The binder covered a patch of a DNA mismatch repair protein made up of a strand, a tryptophan-bearing loop and a helix with both charged and nonpolar side chains. All structures and binding effects described here were predicted by computation, and none was measured in a laboratory.

Target sequence, possibly a single domain of the protein: MIVLTDTIAPHLTRPTPLRLHPASFGLWRVLDARGRIVGHLERVGDDTLERWRARRLNPLRREFQTLGDFWSPDDALECIRYA

Starting design, a 94-residue minibinder: SLEESLKEAEKKYKEALKKGEDLTVTINFSPKEAEKAKEAAEKIREELGDKGEDVAPALQVNPGGSVNLIVFISPKNLEENFKKVKEIIEKVVS

Predicted structure:
Amino acid sequence: MIVLTDTIAPHLTRPTPLRLHPASFGLWRVLDARGRIVGHLERVGDDTLERWRARRLNPLRREFQTLGDFWSPDDALECIRYA
Amino acid sequence: SLEESLKEAEKKYKEALKKGEDLTVTINFSPKEAEKAKEAAEKIREELGDKGEDVAPALQVNPGGSVNLIVFISPKNLEENFKKVKEIIEKVVS
Repeated sequence: MIVLTDTIAPHLTRPTPLRLHPASFGLWRVLDARGRIVGHLERVGDDTLERWRARRLNPLRREFQTLGDFWSPDDALECIRYA
Repeated sequence: SLEESLKEAEKKYKEALKKGEDLTVTINFSPKEAEKAKEAAEKIREELGDKGEDVAPALQVNPGGSVNLIVFISPKNLEENFKKVKEIIEKVVS
């Protein structure tokens, strides 16, 4: 098994039903409780201006929609969940 | 702008209330006001956190350093929850 943990993993401080699975360096797939992909979470910026970029899968168009950048990965996931 | 955001939020609230729909409001804070956006989000979580699924704030960061406070508000107790969210935001920015 190849471990894709070379980046700093998101530190989540609030409970969420969403799960994170590494996809590549600085990128995680966001999964719902059923294991379906609902979005992406990406670490962007440098160590002093770190941000978390959220994308949500539009299931009808089968396209990812960028929701924006967030200081907190918790907030990024909230936007994916409620979008 | 902050003032424009609050005016639009009130408009969207009235429509959501009439239709019984979810409300998402976005309040824009300038780069100089970014700390106020953080304070507002924190206070919303503190005062409305026991309503977990009904009110959820998030802080979106824009290029240039401005910040959007995004608040998801379910139709359950929408009037009460929007009023409290608005009061928190107005107090923080006053």

The binder's second strand ran alongside target Leu67 to Phe70 and reached Asp75 and Tyr82 on the target helix. Its second helix, its third strand and a loop supplied the surrounding contacts. Each mutant was built from and compared with the baseline, meaning the best design up to that point.

## Mutant 1: V61F

Binder Val61, in the second strand, rested against target Arg51, Phe70 and Trp71 and shared a backbone hydrogen bond with Asp69. With phenylalanine there, the design was expected to be a much weaker binder and was discarded. The model could not place it reliably on the target, suggesting that the ring was too bulky for a site where the two backbones meet.

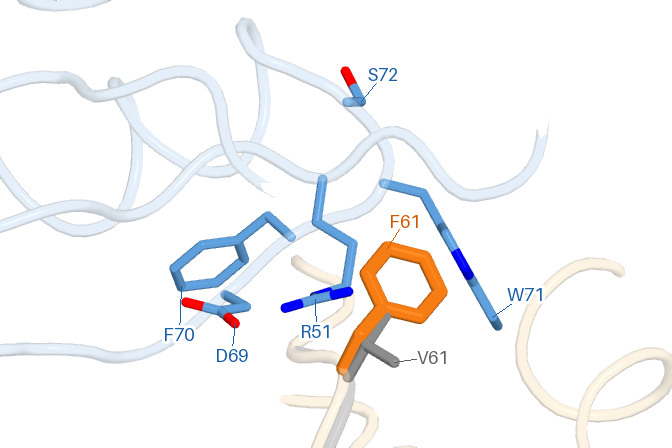
V61F overlaid on the baseline pose, with the old side chain gray, the new one orange, and target Arg51, Asp69, Phe70 and Trp71 blue. Throughout, dashed lines are the polar contacts of just the one model drawn; only those that persist from model to model count as bonds in the text.

## Mutant 2: Q60K

Gln60, in the same binder strand, hydrogen-bonded to the backbone of target Leu67 and lay against Gly68 and Phe70. Lysine was expected to enhance affinity, and Q60K entered the baseline. It kept the hydrogen bond and the Phe70 contact. Its charged tip may suit a backbone carbonyl and the nearby target Asp69, although no salt bridge appeared.

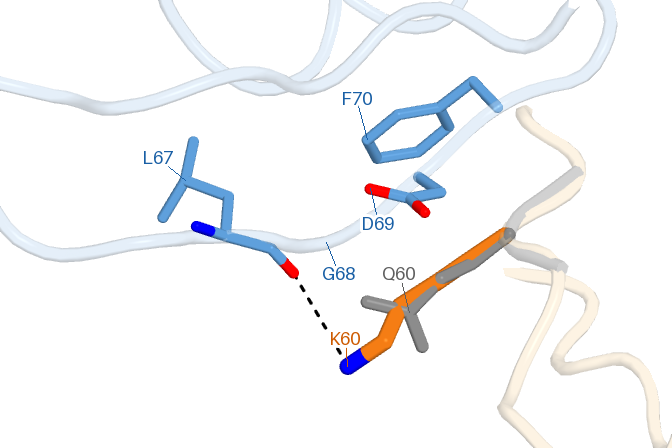
Q60K beside target Leu67, Gly68, Asp69 and Phe70.

## Mutant 3: K38Y/E53Q/I70E

Binder Lys38, in the second helix, touched target Trp71; loop residue Glu53 formed a salt bridge with target Arg81; and third-strand Ile70 grazed target Cys79. By the model, the triple mutant was far less likely to bind, so it was dropped. The binder shifted to a different pose, with Tyr38 against target Phe70 and Cys79, Glu70 touching and hydrogen-bonding to target Trp71, and Gln53 without a stable partner. No single mutation could be blamed.

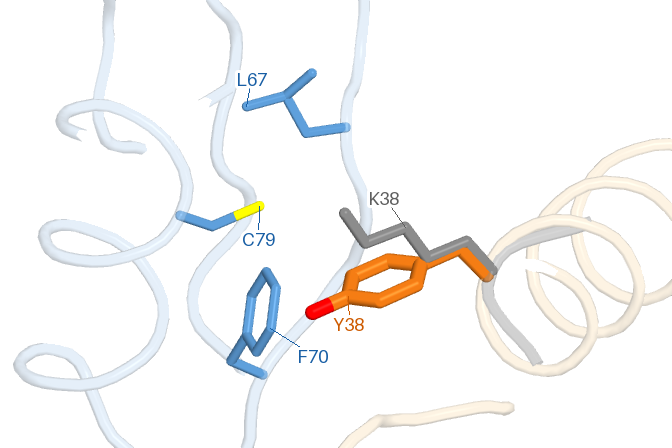
K38Y near target Leu67, Phe70 and Cys79, with the old binder overlaid on the new pose.

## Mutant 4: V67Y

Val67, in the binder's third strand, sat against target Trp71. Tyrosine was expected to reduce affinity sharply and was not kept. It touched and hydrogen-bonded to the tryptophan, but binder Lys38 and Leu59 lost their contacts with that ring. The larger side chain probably displaced neighbors worth more than the new bond.

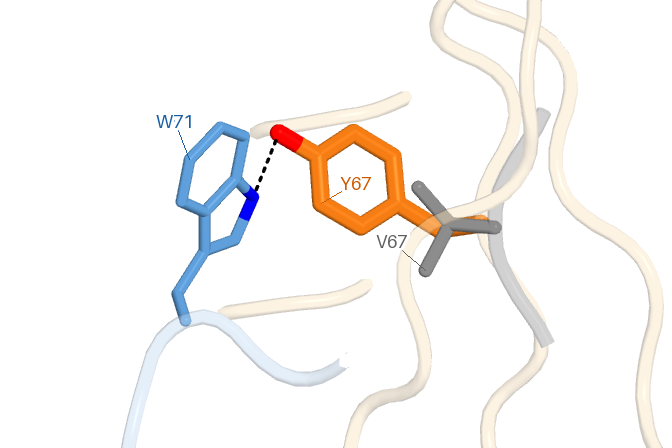
V67Y beside target Trp71.

## Mutant 5: L59M

Binder Leu59, in the second strand, contacted target Trp71 and hydrogen-bonded through its backbone to Asp75. The methionine mutant was expected to be a weaker binder, and the baseline stood. Both interactions persisted, so the contacts did not explain the loss. Flexible methionine may cost more to hold in place than branched leucine.

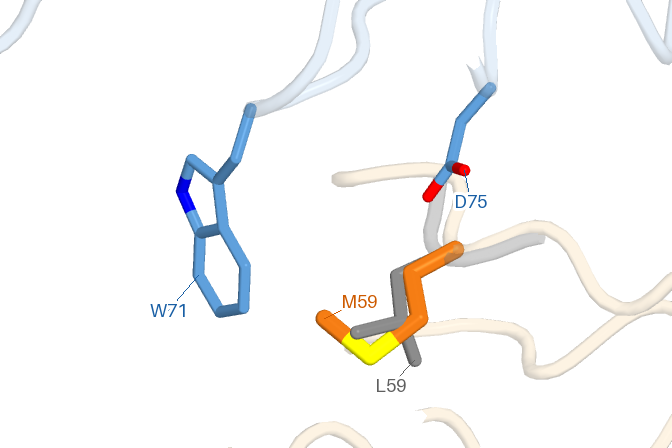
L59M with target Trp71 and Asp75.

## Mutant 6: R45D/L59E/I70M

Arg45, in the binder's second helix, formed a salt bridge with target Asp75 while lying against the similarly charged Arg14. Binder Leu59 met target Trp71 and Asp75, and binder Ile70 brushed target Cys79. Together the mutations made binding much less likely, by the model, and were rejected. No dependable pose emerged. New carboxylates near target Asp75 may have been repelled, though the mutations were not tested separately.

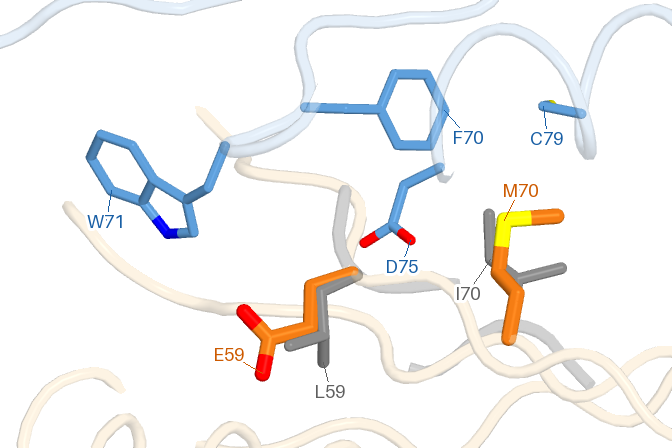
L59E/I70M with target Phe70, Trp71, Asp75 and Cys79.

## Mutant 7: E53G

Glu53 reached from the binder loop to pair with target Arg81. Glycine was expected to reduce affinity greatly, so glutamate stayed. Gly53 made no lasting contact with the target. The missing salt bridge was the likely cause, perhaps compounded by a looser loop.

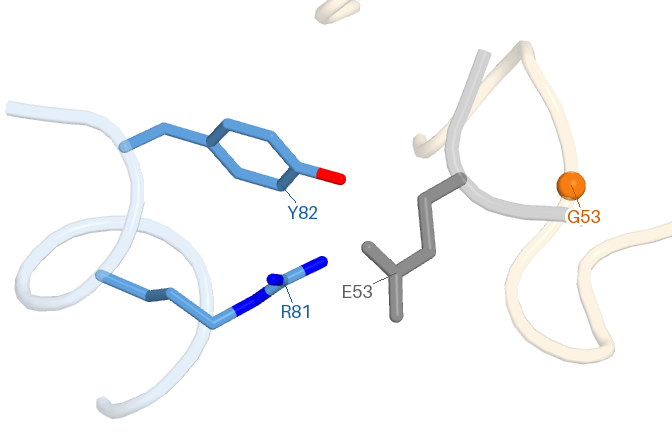
E53G near target Arg81 and Tyr82.

## Mutant 8: K38D/P57A/F72E

Binder Lys38 leaned on target Trp71, second-strand Pro57 only skimmed target Asp75, and third-strand Phe72 covered target Cys79 and Tyr82. This combination was expected to be a far weaker binder and was set aside. Its position on the target was uncertain. Placing acids against largely nonpolar surfaces plausibly hurt, but individual effects could not be separated.

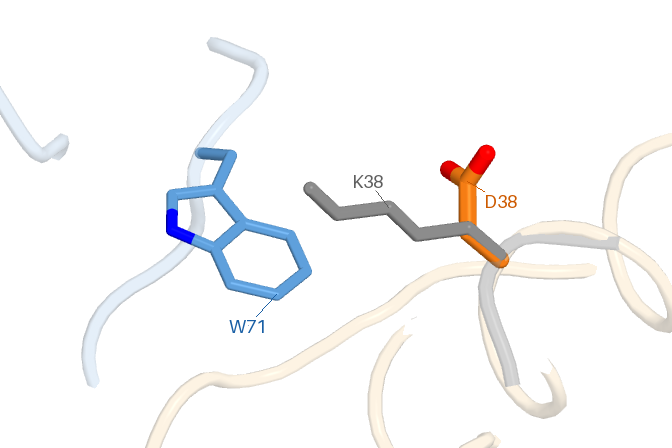
K38D overlaid on the baseline pose beside target Trp71.

## Mutant 9: K60A

Binder Lys60 lay along target Phe70 and hydrogen-bonded to the Leu67 backbone. Shortening it to alanine left the design much less likely to bind, by the model, and lysine was retained. Ala60 still touched Phe70 but lacked the hydrogen bond. The position appeared to favor a long side chain with a donor at its tip, which glutamine and lysine both offer.

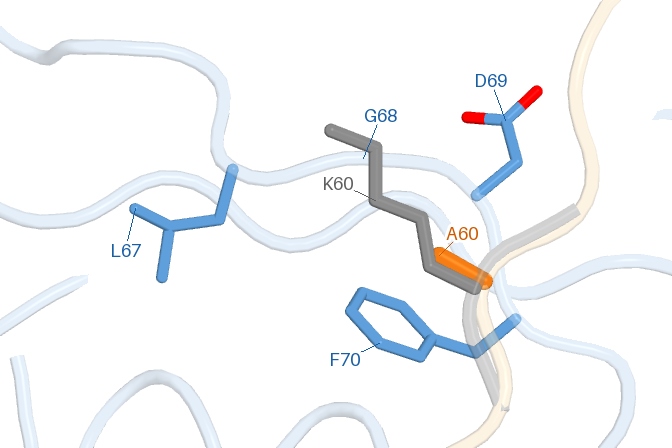
K60A beside target Leu67, Gly68, Asp69 and Phe70.

## Mutant 10: F72I

The ring of binder Phe72 rested on Cys79 and Tyr82 of the target helix. Isoleucine was expected to reduce affinity substantially and was not adopted. The model found no convincing arrangement of the complex. Hydrophobicity alone seemed insufficient, probably because a shorter, branched side chain cannot reproduce a ring's reach and flat face.

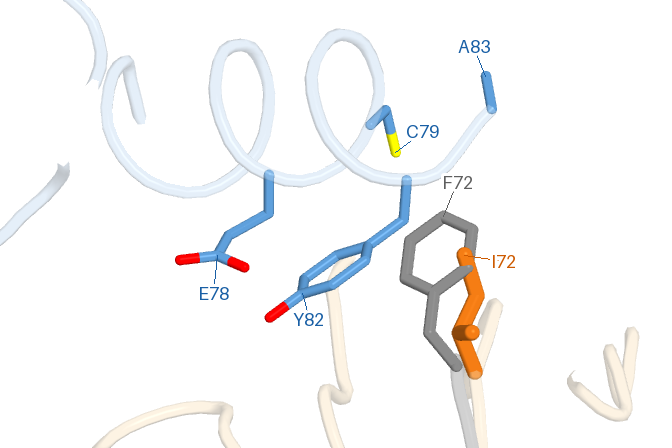
F72I overlaid on the baseline pose near target Glu78, Cys79, Tyr82 and Ala83.

## Mutant 11: A58L/L59I/V67S

Binder Ala58, in the second strand, touched target Asp75, while binder Leu59 and Val67 both met target Trp71. A much weaker binder was expected from these mutations, leaving the baseline unchanged. Leu58 reached target Phe70, Asp75, Glu78 and Cys79, and Ile59 kept its backbone bond to Asp75. However, binder Ile59, Ser67 and Lys38 no longer contacted Trp71, and binder Phe72 lost Cys79. Uncovering the tryptophan probably outweighed the added contacts.

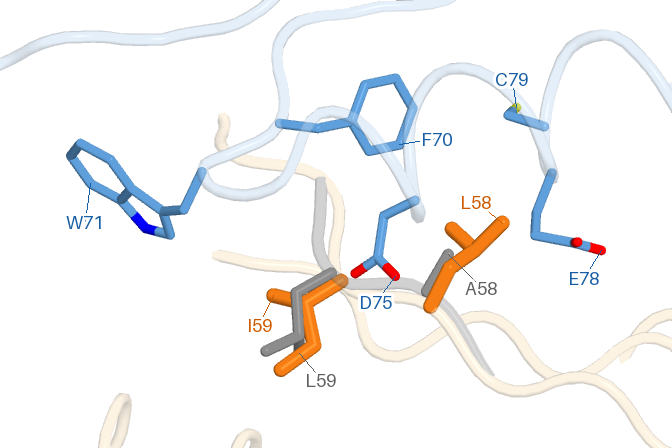
A58L/L59I among target Phe70, Trp71, Asp75, Glu78 and Cys79.

## Mutant 12: R45H

Binder Arg45 lay against target Arg14 and paired with Asp75. By the model, histidine made the design far less likely to bind, and it was discarded. No reliable pose was obtained. Being shorter and mostly neutral, histidine may have replaced neither the reach nor the charge of arginine.

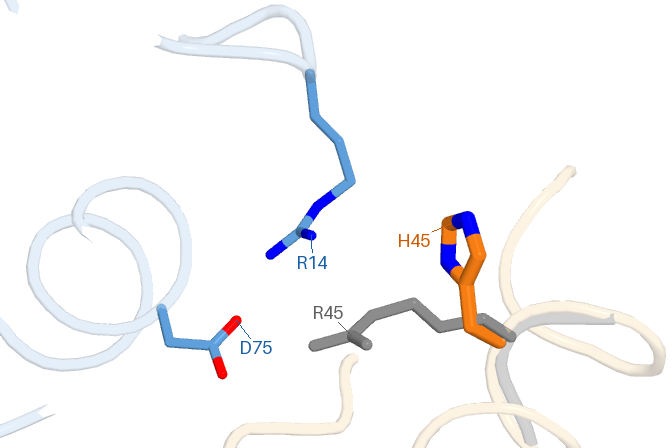
R45H overlaid on the baseline pose with target Arg14 and Asp75.

## Mutant 13: E53V

Valine replaced binder Glu53, the salt-bridge partner of target Arg81. The result was expected to be a much weaker binder and was not carried forward. The model could not settle on a binding mode. Valine cannot pair with arginine, so the lost charge again offered the simplest explanation.

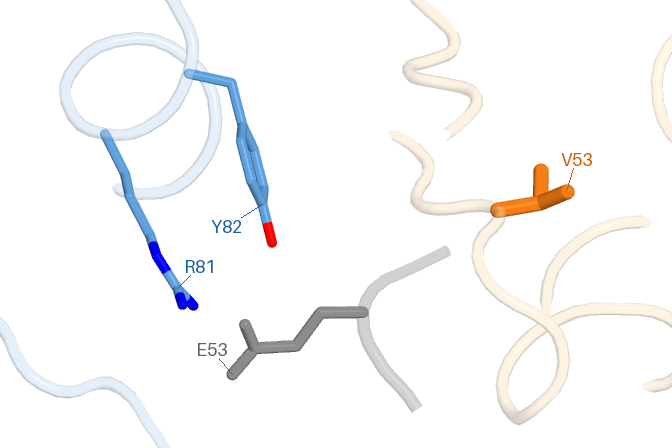
E53V overlaid on the baseline pose near target Arg81 and Tyr82.

## Mutant 14: V61G

In this baseline, binder Val61 touched target Trp71 and bonded backbone to backbone with Asp69. Glycine was expected to reduce affinity severely, so valine remained. The complex could not be modelled with confidence. Removing the side chain probably cost both packing and strand stability; taken with V61F, this suggested a site suited to a compact, branched residue.

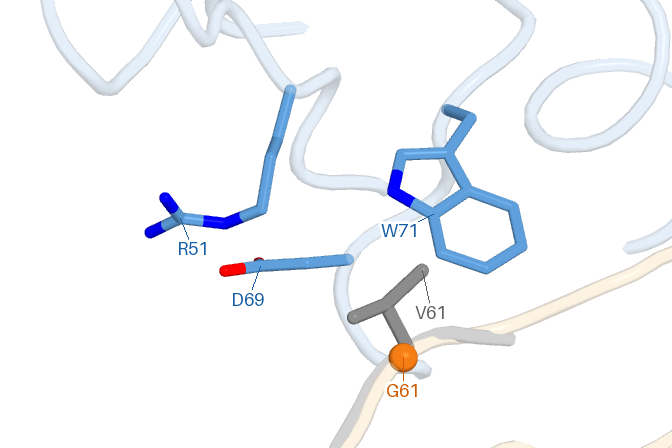
V61G overlaid on the baseline pose with target Arg51, Asp69 and Trp71.

## Mutant 15: E53Y

Binder Glu53, still paired with target Arg81, became tyrosine. Binding was much less likely, by the model, and the baseline held. Tyr53 made a backbone hydrogen bond to target Tyr82, which apparently did not compensate for the salt bridge. Every replacement tried here so far had removed the negative charge.

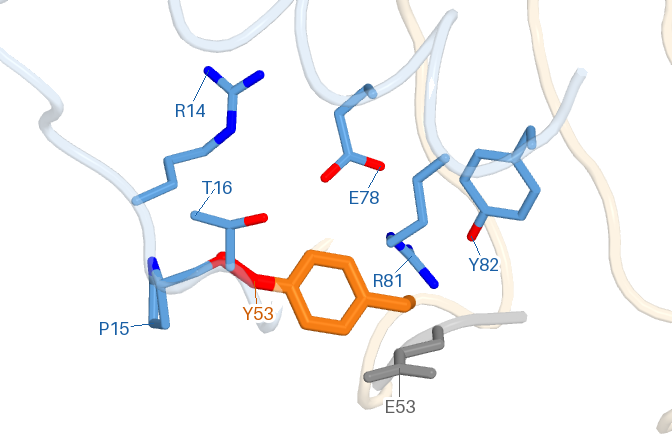
E53Y with target Arg14, Glu78, Arg81 and Tyr82.

## Mutant 16: P57A

Pro57, in the binder's second strand, made only glancing contact with target Asp75. The alanine mutant was expected to be a stronger binder and became the baseline, retaining Q60K. Ala57 merely grazed target Arg14 and Asp75, so contacts did not explain the gain. Removing proline restores a backbone NH and may have made the strand more regular. In mutant 8, the accompanying mutations had presumably masked this benefit.

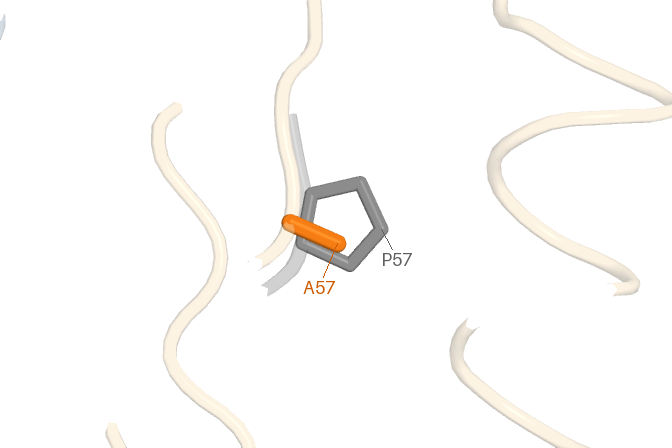
P57A, with no target residue close enough to be drawn.

## Mutant 17: A40V/A57H/N68S

Binder Ala40, in the second helix, and Asn68, in the third strand, had no persistent target contacts, while Ala57 brushed target Arg14 and Asp75. The combination was expected to enhance affinity and became the baseline. Val40 and Ser68 also lacked stable target partners, and His57 lightly touched target Arg14, Asp75 and Glu78. Binder Ala58 gained contact with target Phe70, whereas binder Arg45 lost its salt bridge to target Asp75, which thus seemed dispensable here. A subtle repacking may have helped, but no single mutation could be credited.

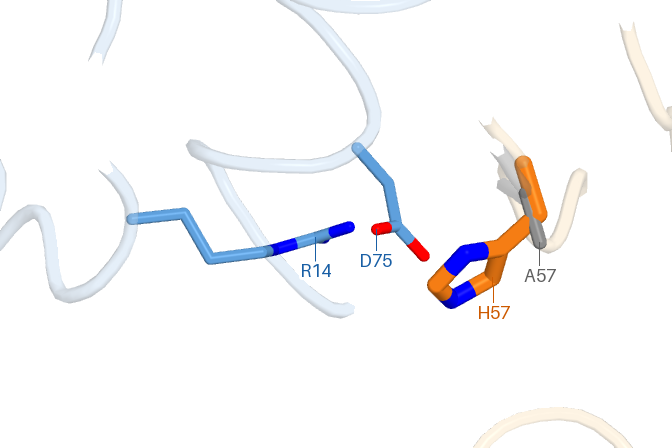
A57H near target Arg14 and Asp75.

## The final design and what the target favored

The best design overall was mutant 17, carrying A40V/P57H/Q60K/N68S relative to the start. It was expected to be a much stronger binder than the starting design, and its interface was predicted with confidence.

Final sequence: SLEESLKEAEKKYKEALKKGEDLTVTINFSPKEAEKAKEVAEKIREELGDKGEDVAHALKVNPGGSVSLIVFISPKNLEENFKKVKEIIEKVVS

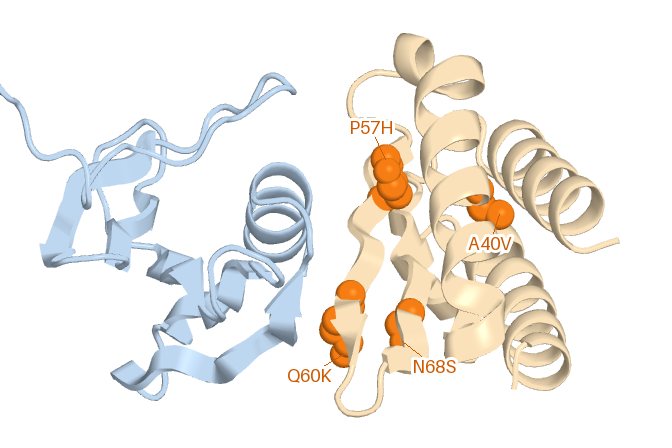
The final complex, with the target pale blue, the binder pale orange and side chains that differ from the start as orange spheres.

The predictions favored a binder strand held by backbone hydrogen bonds from its Val61 and Leu59 to target Asp69 and Asp75, respectively. Target Trp71 was best surrounded by closely fitted aliphatic groups, namely binder Leu59, Val61, Val67 and the long side chain of Lys38. The target helix favored an aromatic ring at binder position 72, against Cys79 and Tyr82, and an acid at binder position 53, opposite Arg81. Long, basic side chains did best at binder positions 45 and 60, although in the final model both made packing contacts without their earlier polar bonds. Binder position 57 fared better without proline.

The predictions disfavored aromatic bulk at binder positions 61 and 67, truncation at 60 or 61, loss of the charge at 53, and combinations that put acids against target Trp71, Asp75 or Cys79. Even the mild substitutions L59M and F72I were expected to reduce affinity, so side-chain shape appeared to matter as well as hydrophobicity. New contacts did not pay when they came at the expense of the packing around target Trp71.